Shaping a minibinder for a nucleotidyltransferase domain

A tryptophan sits in a loop of our target, a polymerase beta nucleotidyltransferase domain-containing protein from Candidatus Gottesmanbacteria. It shares the site with an acidic cluster and a hydrophobic helix face. Every structure and binding verdict here comes from computation rather than experiment.

Target: MNARTRKQQLQDELDRILPIIRDQYQPEKVFAYGSFANGVTHQWSDLDIAIVKKTNRKFLDRLQDVMMLAQSKIATEFVVYTPEEFEKMARDNYFVRDEIVEKGKLLYEKN

Starting binder: DDEEEEEEEEEEEAERFRERILRRLEHFEEFLAEDVKDDDDDEDEEALRLFRPMKQALLKKLDISDNLEDIYKIKRKIRFVLFMIILLAAQ

The predicted pose of the binder on its target:
């Protein structure tokens, strides 16, 4: 019997949900961030995903949309920005700049 | 020496994780507050009204936490709280 490590469990889930998001939500960008993206995975690590999507939906509605679409089976946390929000925050917001842009991993970019 | 080094490394990781959770909660509140300003929706106002005291309670728990397991338990509570707020505000 072979038990998957937490890192492998998170990678398997990412491999499952990323195509769903890419093909059905069609965002401009998808990043992983947090401990998984930084290679420091331990027993309680989560999958942290940031999405850049052109949309007129309110902030909480976007989160609901992605959560319902992905139907994550492991603890996964989403945040969804419009391109305009993302550009502004990459300049002005420590969290977006440091954790997503600088330390995160770009998983998908449209085009 | 080896145990002390491992404790220092784990404490540094815990502090970075606590800070990341704090920044995420502040970030979430900022966006929730913008939704309230741009919309006359009572559900958005109710969501913000519920979020703020829950944020304060969660921050107090984070402040006294000192190991990764406890911090992750708090993050699970945060995820549940955020999920409930998302359901309330997203009609």
């Amino acid at each position: 019997m072979n038990a998957r490590t937490r890192k492998q469990q998170l990678q398997d889930e990412l491999d499952r949900i990323l195509p769903i998001i890419r093909d059905q939500y069609q965002p401009e960008k998808v990043f992983a961030y947090g401990s998984f993206a930084n290679g420091v995975t331990h027993q309680w690590s989560d999958l942290d995903i940031a999405i850049v999507k052109k949309t007129n939906r309110k902030f909480l509605d976007r989160l609901q949309d992605v959560m319902m679409l992905a139907q994550s089976k492991i603890a996964t946390e989403f945040v969804v920005y419009t391109p305009e929000e993302f550009e502004k925050m990459a300049r002005d917001n420590y969290f977006v700049r440091d954790e997503i842009v600088e330390k995160g991993k770009l998983l998908y970019e449209k085009n | 020496d080896d145990e002390e080094e491992e404790e220092e490394e784990e404490e540094e990781e815990a502090e970075r994780f606590r800070e990341r959770i704090l920044r995420r909660l502040e970030h979430f509140e900022e966006f929730l507050a913008e939704d309230v300003k741009d919309d006359d929706d009572d559900e958005d106002e109710e969501a913000l009204r519920l979020f703020r005291p829950m944020k304060q309670a969660l921050l107090k728990k984070l402040d006294i936490s000192d190991n990764l397991e406890d911090i992750y338990k708090i993050k699970r509570k945060i995820r549940f709280v955020l999920f409930m707020i998302i359901l309330l505000a997203a009609q």

The binder engages mainly through helices 1 and 3. Each mutant is built on, and compared with, the best design so far, called the incumbent.

Problem: Would R20L with Y72F be a gain or a loss for binding?

Solution: Neither is predicted. Leucine in helix 1 still touches target Glu99. Phenylalanine in helix 3 still rests on target His42 and Trp44, so the lost hydrogen bond to His42 seems dispensable. The starting design stays.

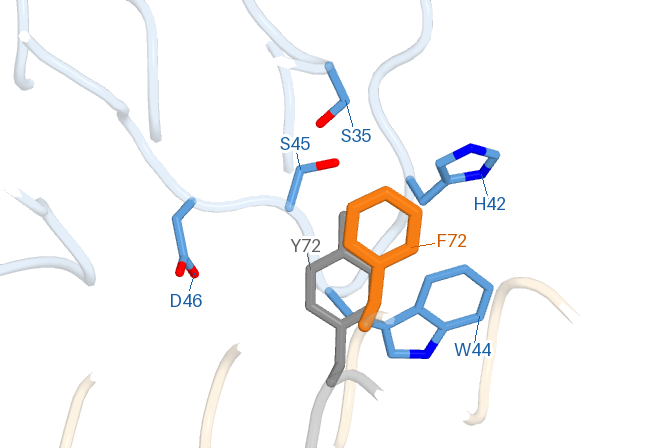
Y72F, with the old side chain gray, the new one orange, and target residues including His42 and Trp44 blue. Throughout, dashed lines are the polar contacts of just the one model drawn; some don't hold up in repeat predictions, and the text doesn't count them.

Problem: Is the R23Q, H27D, A90S mutant worse at binding than the incumbent?

Solution: No, it is predicted to be far better, and becomes the incumbent. In helix 1, Asp27 trades histidine's contacts with target Tyr81, Met89 and Phe95 for a hydrogen bond to Asn93, while Gln23 remains peripheral. In helix 3, Ser90 lets go of target Gln64. No single substitution can claim the credit.

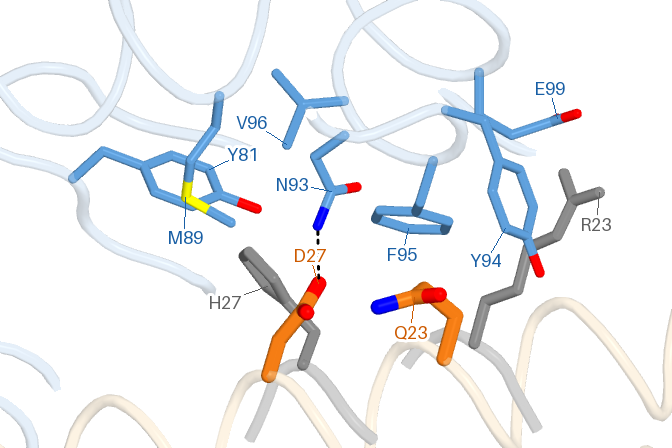
H27D and R23Q near target Tyr81, Met89, Asn93 and Phe95.

Problem: Does Q23R with R79M improve binding?

Solution: No, predicted binding worsens. The restored arginine leans on target Phe95, and methionine in helix 3 turns a glancing contact into packing against target Ala75, Thr76 and Glu77. Binder Arg24, however, loses its hydrogen bond to target Tyr33 and its packing against Glu77, which may outweigh those additions.

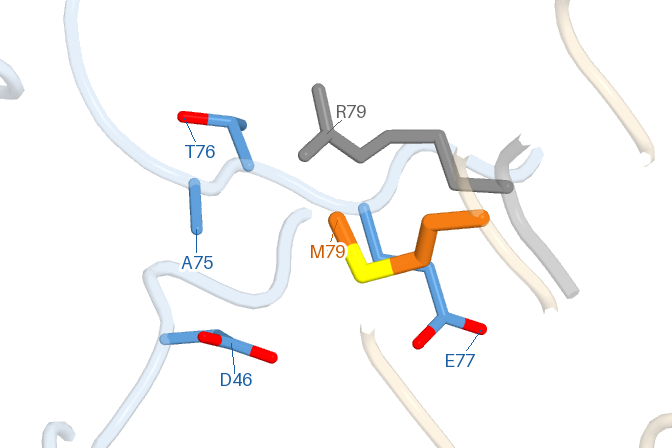
R79M near target Ala75, Thr76 and Glu77.

Problem: What is your verdict on D27F, R76Y and L82Q: help, hindrance or neither?

Solution: A large predicted hindrance, leaving no reliable bound structure. Previously, binder Asp27 bonds to target Asn93, Arg76 pairs with target Asp46 and holds Trp44, and Leu82 covers target Leu63. Disturbing polar and hydrophobic contacts together is plausibly too much.

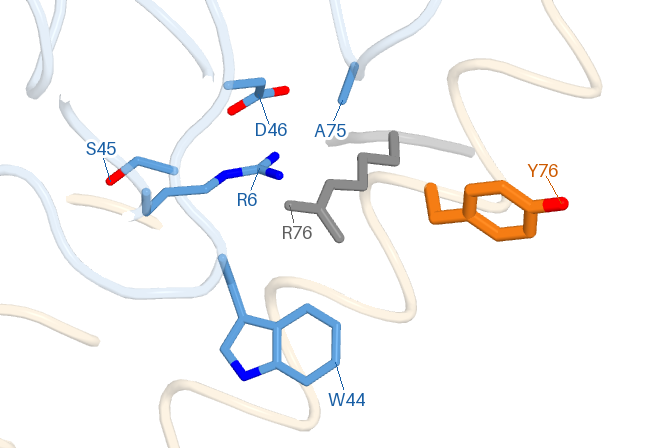
R76Y near target Arg6, Trp44 and Asp46.

Problem: Would Q23M with I85T be a gain or a loss?

Solution: A large predicted loss. Methionine settles against target Tyr94 and Phe95, threonine in helix 3 only grazes target Leu60, as isoleucine does, and binder Leu68 leaves target Trp44. These contacts hardly explain the drop; threonine's lower helix preference might contribute.

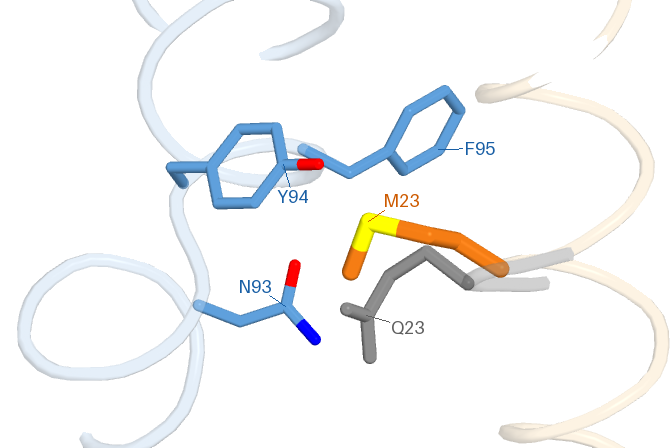
Q23M near target Asn93, Tyr94 and Phe95.

Problem: Is the R20L, D27N, A47Q mutant worse than the incumbent?

Solution: No, their computed binding is comparable. Leucine forfeits a salt bridge to target Glu99 but keeps the packing, and glutamine in helix 2 reaches target Leu60. Asparagine meets target Met89 and retains the Asn93 bond, which evidently needs no charge.

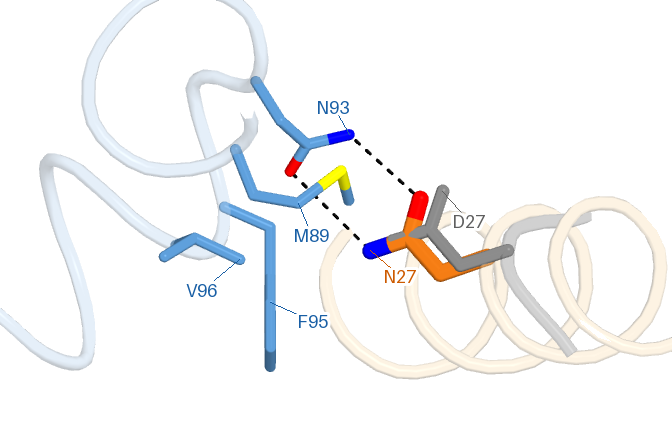
D27N near target Met89 and Asn93.

Problem: Do D27S, E69Y and K75R improve binding?

Solution: No, they make predicted binding far worse. In helix 3, tyrosine keeps the contact with target Trp44, and arginine keeps the salt bridges to target Asp46, Asp48 and Glu77. The short serine loses target Asn93, a possible cause that this mutant cannot isolate.

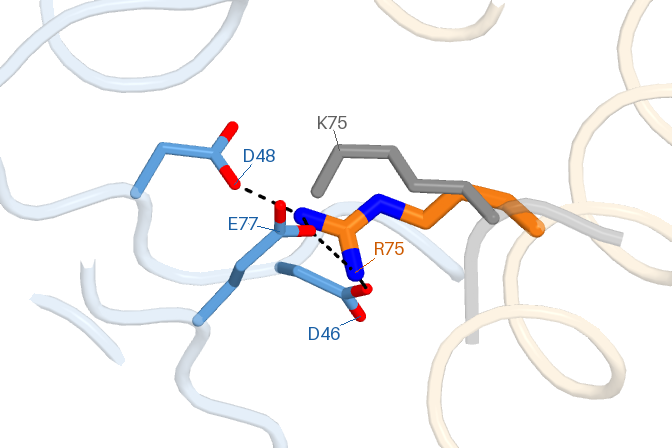
K75R near target Asp46, Asp48 and Glu77.

Problem: Is F31Y with Y72W a help, a hindrance or neither?

Solution: A large hindrance in the prediction. Tyrosine in helix 1 keeps phenylalanine's target partners, Phe59, Tyr81, Glu85 and Met89. Tryptophan stays on the target's Trp44 loop but loses a hydrogen bond to Ser35, and binder Leu68 loses Trp44. Extra bulk may fit poorly at either position.

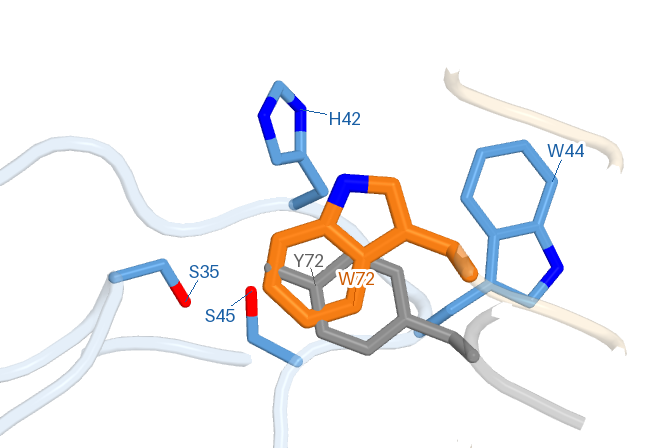
Y72W near target Ser35, His42 and Trp44.

Problem: Would F28M, Y72I and L82A be a gain or a loss?

Solution: A computed loss. Methionine in helix 1 still meets target Phe59, but isoleucine gives up target Ser35, His42 and Ser45, keeping only Trp44, and alanine scarcely reaches target Leu63. Thinner packing is a plausible cause.

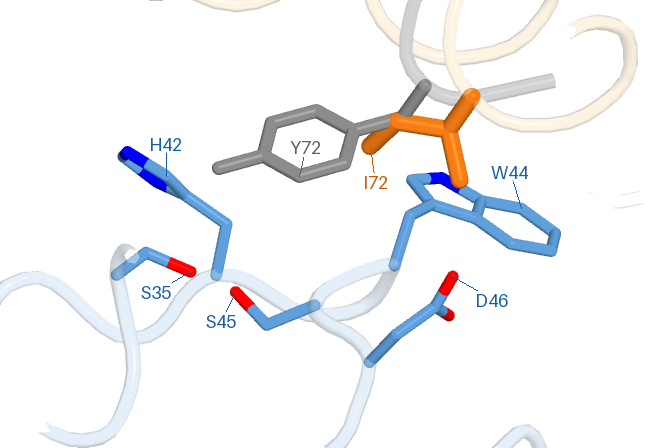
Y72I near target His42, Trp44 and Ser45.

Problem: Is the E69K, Y72Q mutant worse at binding than the incumbent?

Solution: No, it is modelled as better, and both substitutions carry forward. Both side chains still lie against target Trp44, and glutamine hydrogen-bonds to target Asp46 where tyrosine bonds to Ser35. Replacing glutamate with lysine may also suit this acidic region, although binder Lys75 loses its bridge to Asp46.

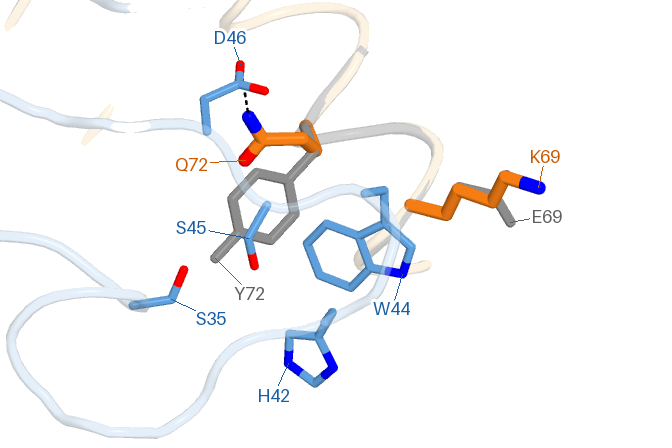
Y72Q and E69K near target Trp44 and Asp46.

Problem: Does D35T with K75E improve binding?

Solution: No, expected binding is far worse, and the binder cannot be placed reliably. The original Asp35, in helix 1, touches target Lys58 and bonds to the backbone of Phe59. Binder Lys75 pairs with target Asp48, which would probably repel a glutamate.

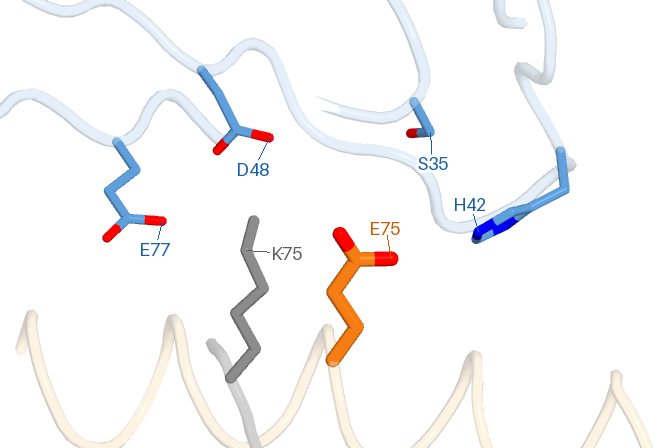
K75E near target Asp48 and Glu77.

Problem: Your verdict on R20E with R79M: help, hindrance or neither?

Solution: Neither, really, by prediction. Glutamate keeps target Phe95 but loses the like-charged Glu99. Methionine exchanges a bond to the backbone of target Thr76 for packing against Leu63 and Glu77. A cost and a benefit may cancel.

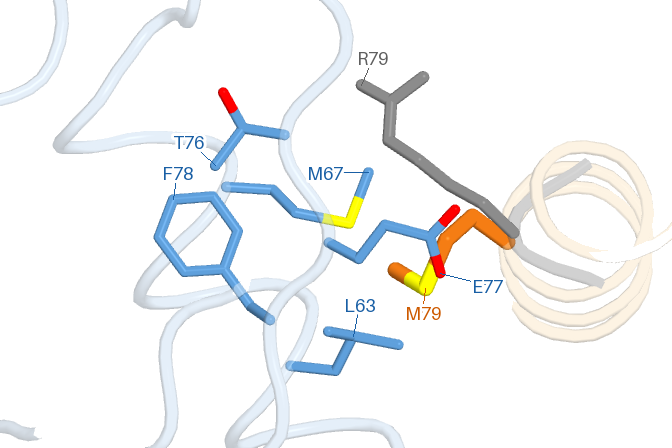
R79M near target Leu63, Thr76 and Glu77.

Problem: Would K75Q with I86N be a gain or a loss?

Solution: A large predicted loss, with no dependable model of the complex. Glutamine removes the charge that pairs with target Asp48. Asparagine puts a polar group where isoleucine, in helix 3, covers target Leu60 and Gln64. Either could be responsible.

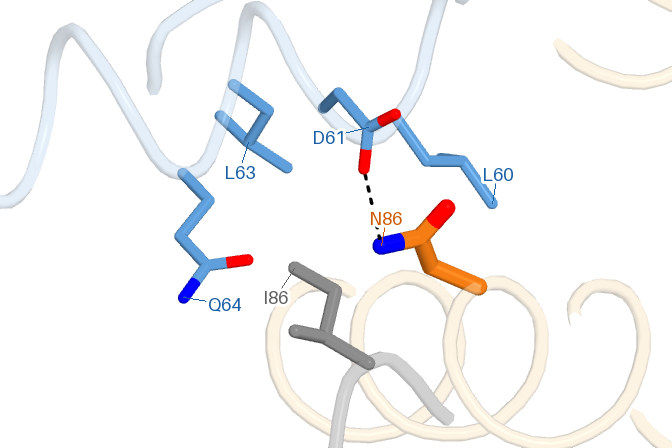
I86N near target Leu60, Leu63 and Gln64.

Problem: Is the F28L, D35S mutant worse than the incumbent?

Solution: Yes, far worse in computed binding. Leucine still touches target Phe59, but serine loses the bond to its backbone and the contact with target Lys58. Binder Leu32 and Leu82 also slip off target Phe59 and Leu60 respectively, suggesting that the patch loosens.

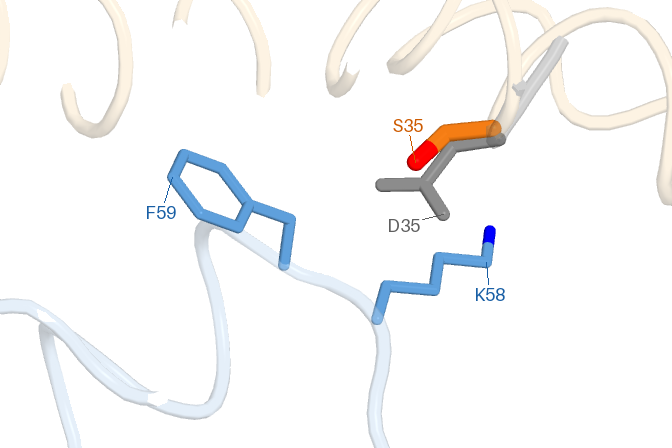
D35S near target Lys58 and Phe59.

Problem: Do D41R, Q72R and L82V improve binding?

Solution: No, predicted binding falls sharply. Binder loop position 41 switches its salt bridge from target Lys58 to Asp61, and binder Asp44 loses Lys58 too. Arg72 adds target His42 but lacks the Asp46 bond, while valine largely withdraws from target Leu60 and Leu63. The blame may be shared.

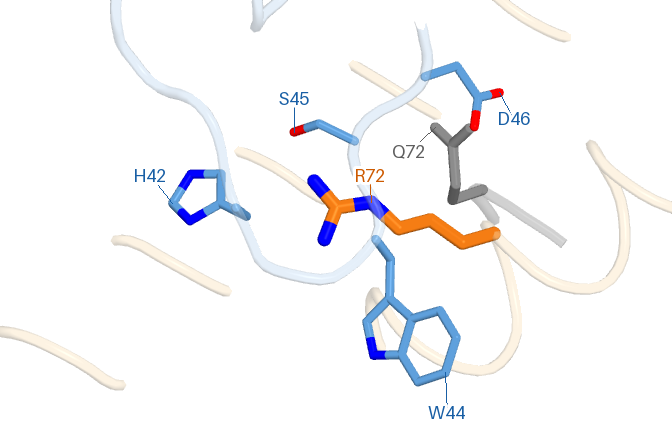
Q72R near target His42, Trp44 and Asp46.

Problem: Is L32K with K69R a help, a hindrance or neither?

Solution: A large computed hindrance, and the bound arrangement becomes uncertain. K69R conserves the charge at a position facing target Trp44. L32K seems the likelier cause, since it puts a charge where helix 1 meets the target's hydrophobic Phe59 and Leu60.

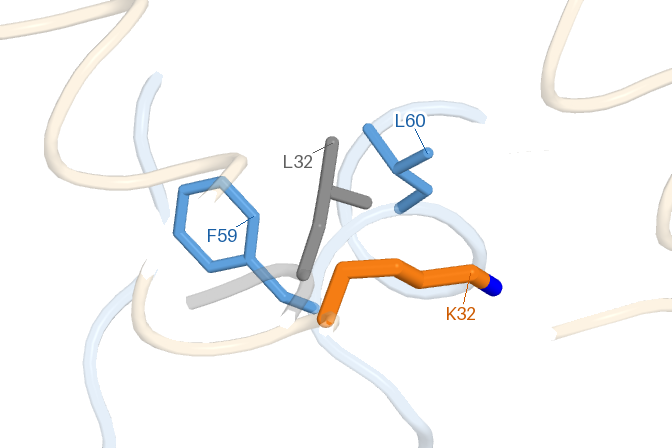
L32K near target Phe59 and Leu60.

Problem: Would R79M with I85L be a gain or a loss?

Solution: A predicted gain, giving a new incumbent. Methionine again trades the target Thr76 bond for Leu63 and Glu77, and binder Ile86 joins it on Leu63. Leucine only brushes target Leu60, like isoleucine, but may favor the helix. R79M now appears in a loss, a tie and a gain, so the surrounding substitutions seem to matter.

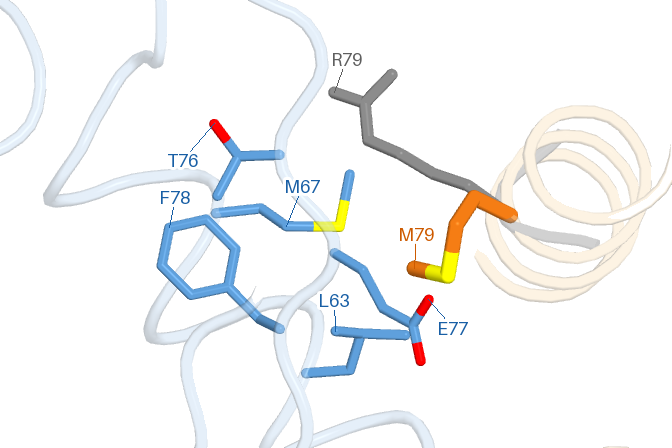
R79M near target Leu63, Met67 and Glu77.

Problem: Is the D2N, Q56K, I71V mutant worse than the incumbent?

Solution: Yes, its predicted binding is worse. These positions, one in each helix, have no lasting contact with the target before or after, so contacts do not explain the result.

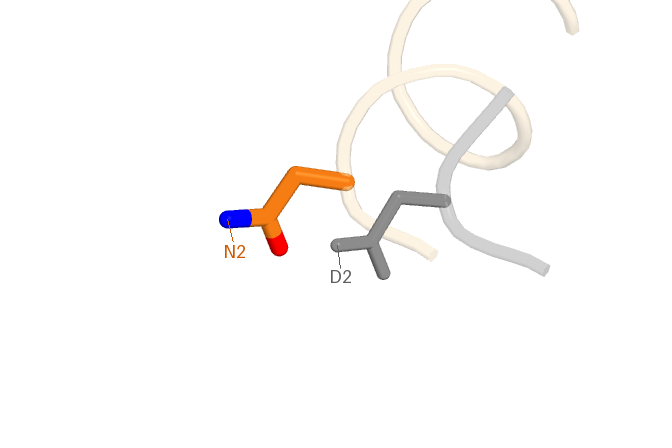
D2N, with no target residue close enough to draw.

The best design overall carries R23Q, H27D, E69K, Y72Q, R79M, I85L and A90S, and is predicted to bind far better than the start.

Final binder: DDEEEEEEEEEEEAERFRERILQRLEDFEEFLAEDVKDDDDDEDEEALRLFRPMKQALLKKLDISDNLKDIQKIKRKIMFVLFMLILLASQ

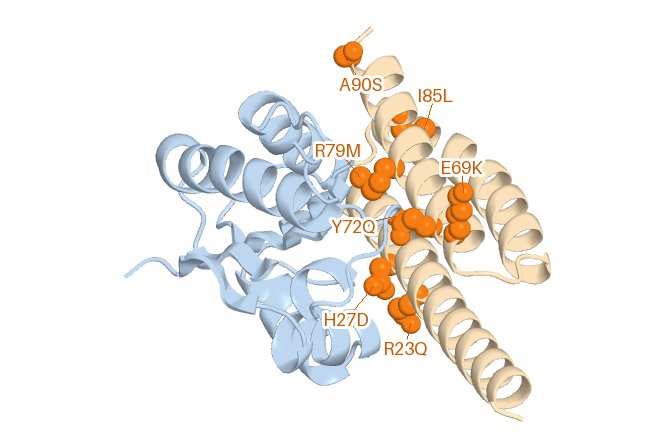
The final complex, with the target pale blue, the binder pale orange, and side chains that differ from the start as orange spheres.

What does this target want? The predictions favor hydrophobic cover for target Phe59, Leu60, Leu63 and Met67, supplied by binder Phe28, Phe31, Leu32, Met79, Leu82, Phe83 and Ile86. Around that patch they favor complementary charges: binder aspartates 35, 39, 41 and 44 by target Lys58, and binder Arg24, Lys75 and Arg76 by the target's Asp46, Asp48 and Glu77 cluster.

They also favor modestly sized polar side chains: aspartate or asparagine at binder position 27 for target Asn93, and glutamine at 72 for target Asp46, with binder Leu68 and Lys69 alongside on target Trp44. Binder position 20 appears tolerant. Because the substitutions come in groups, the warnings are inferences: avoid polar or smaller residues in the hydrophobic patch, extra bulk at 31 and 72, and loss of the charges at 35 and 75.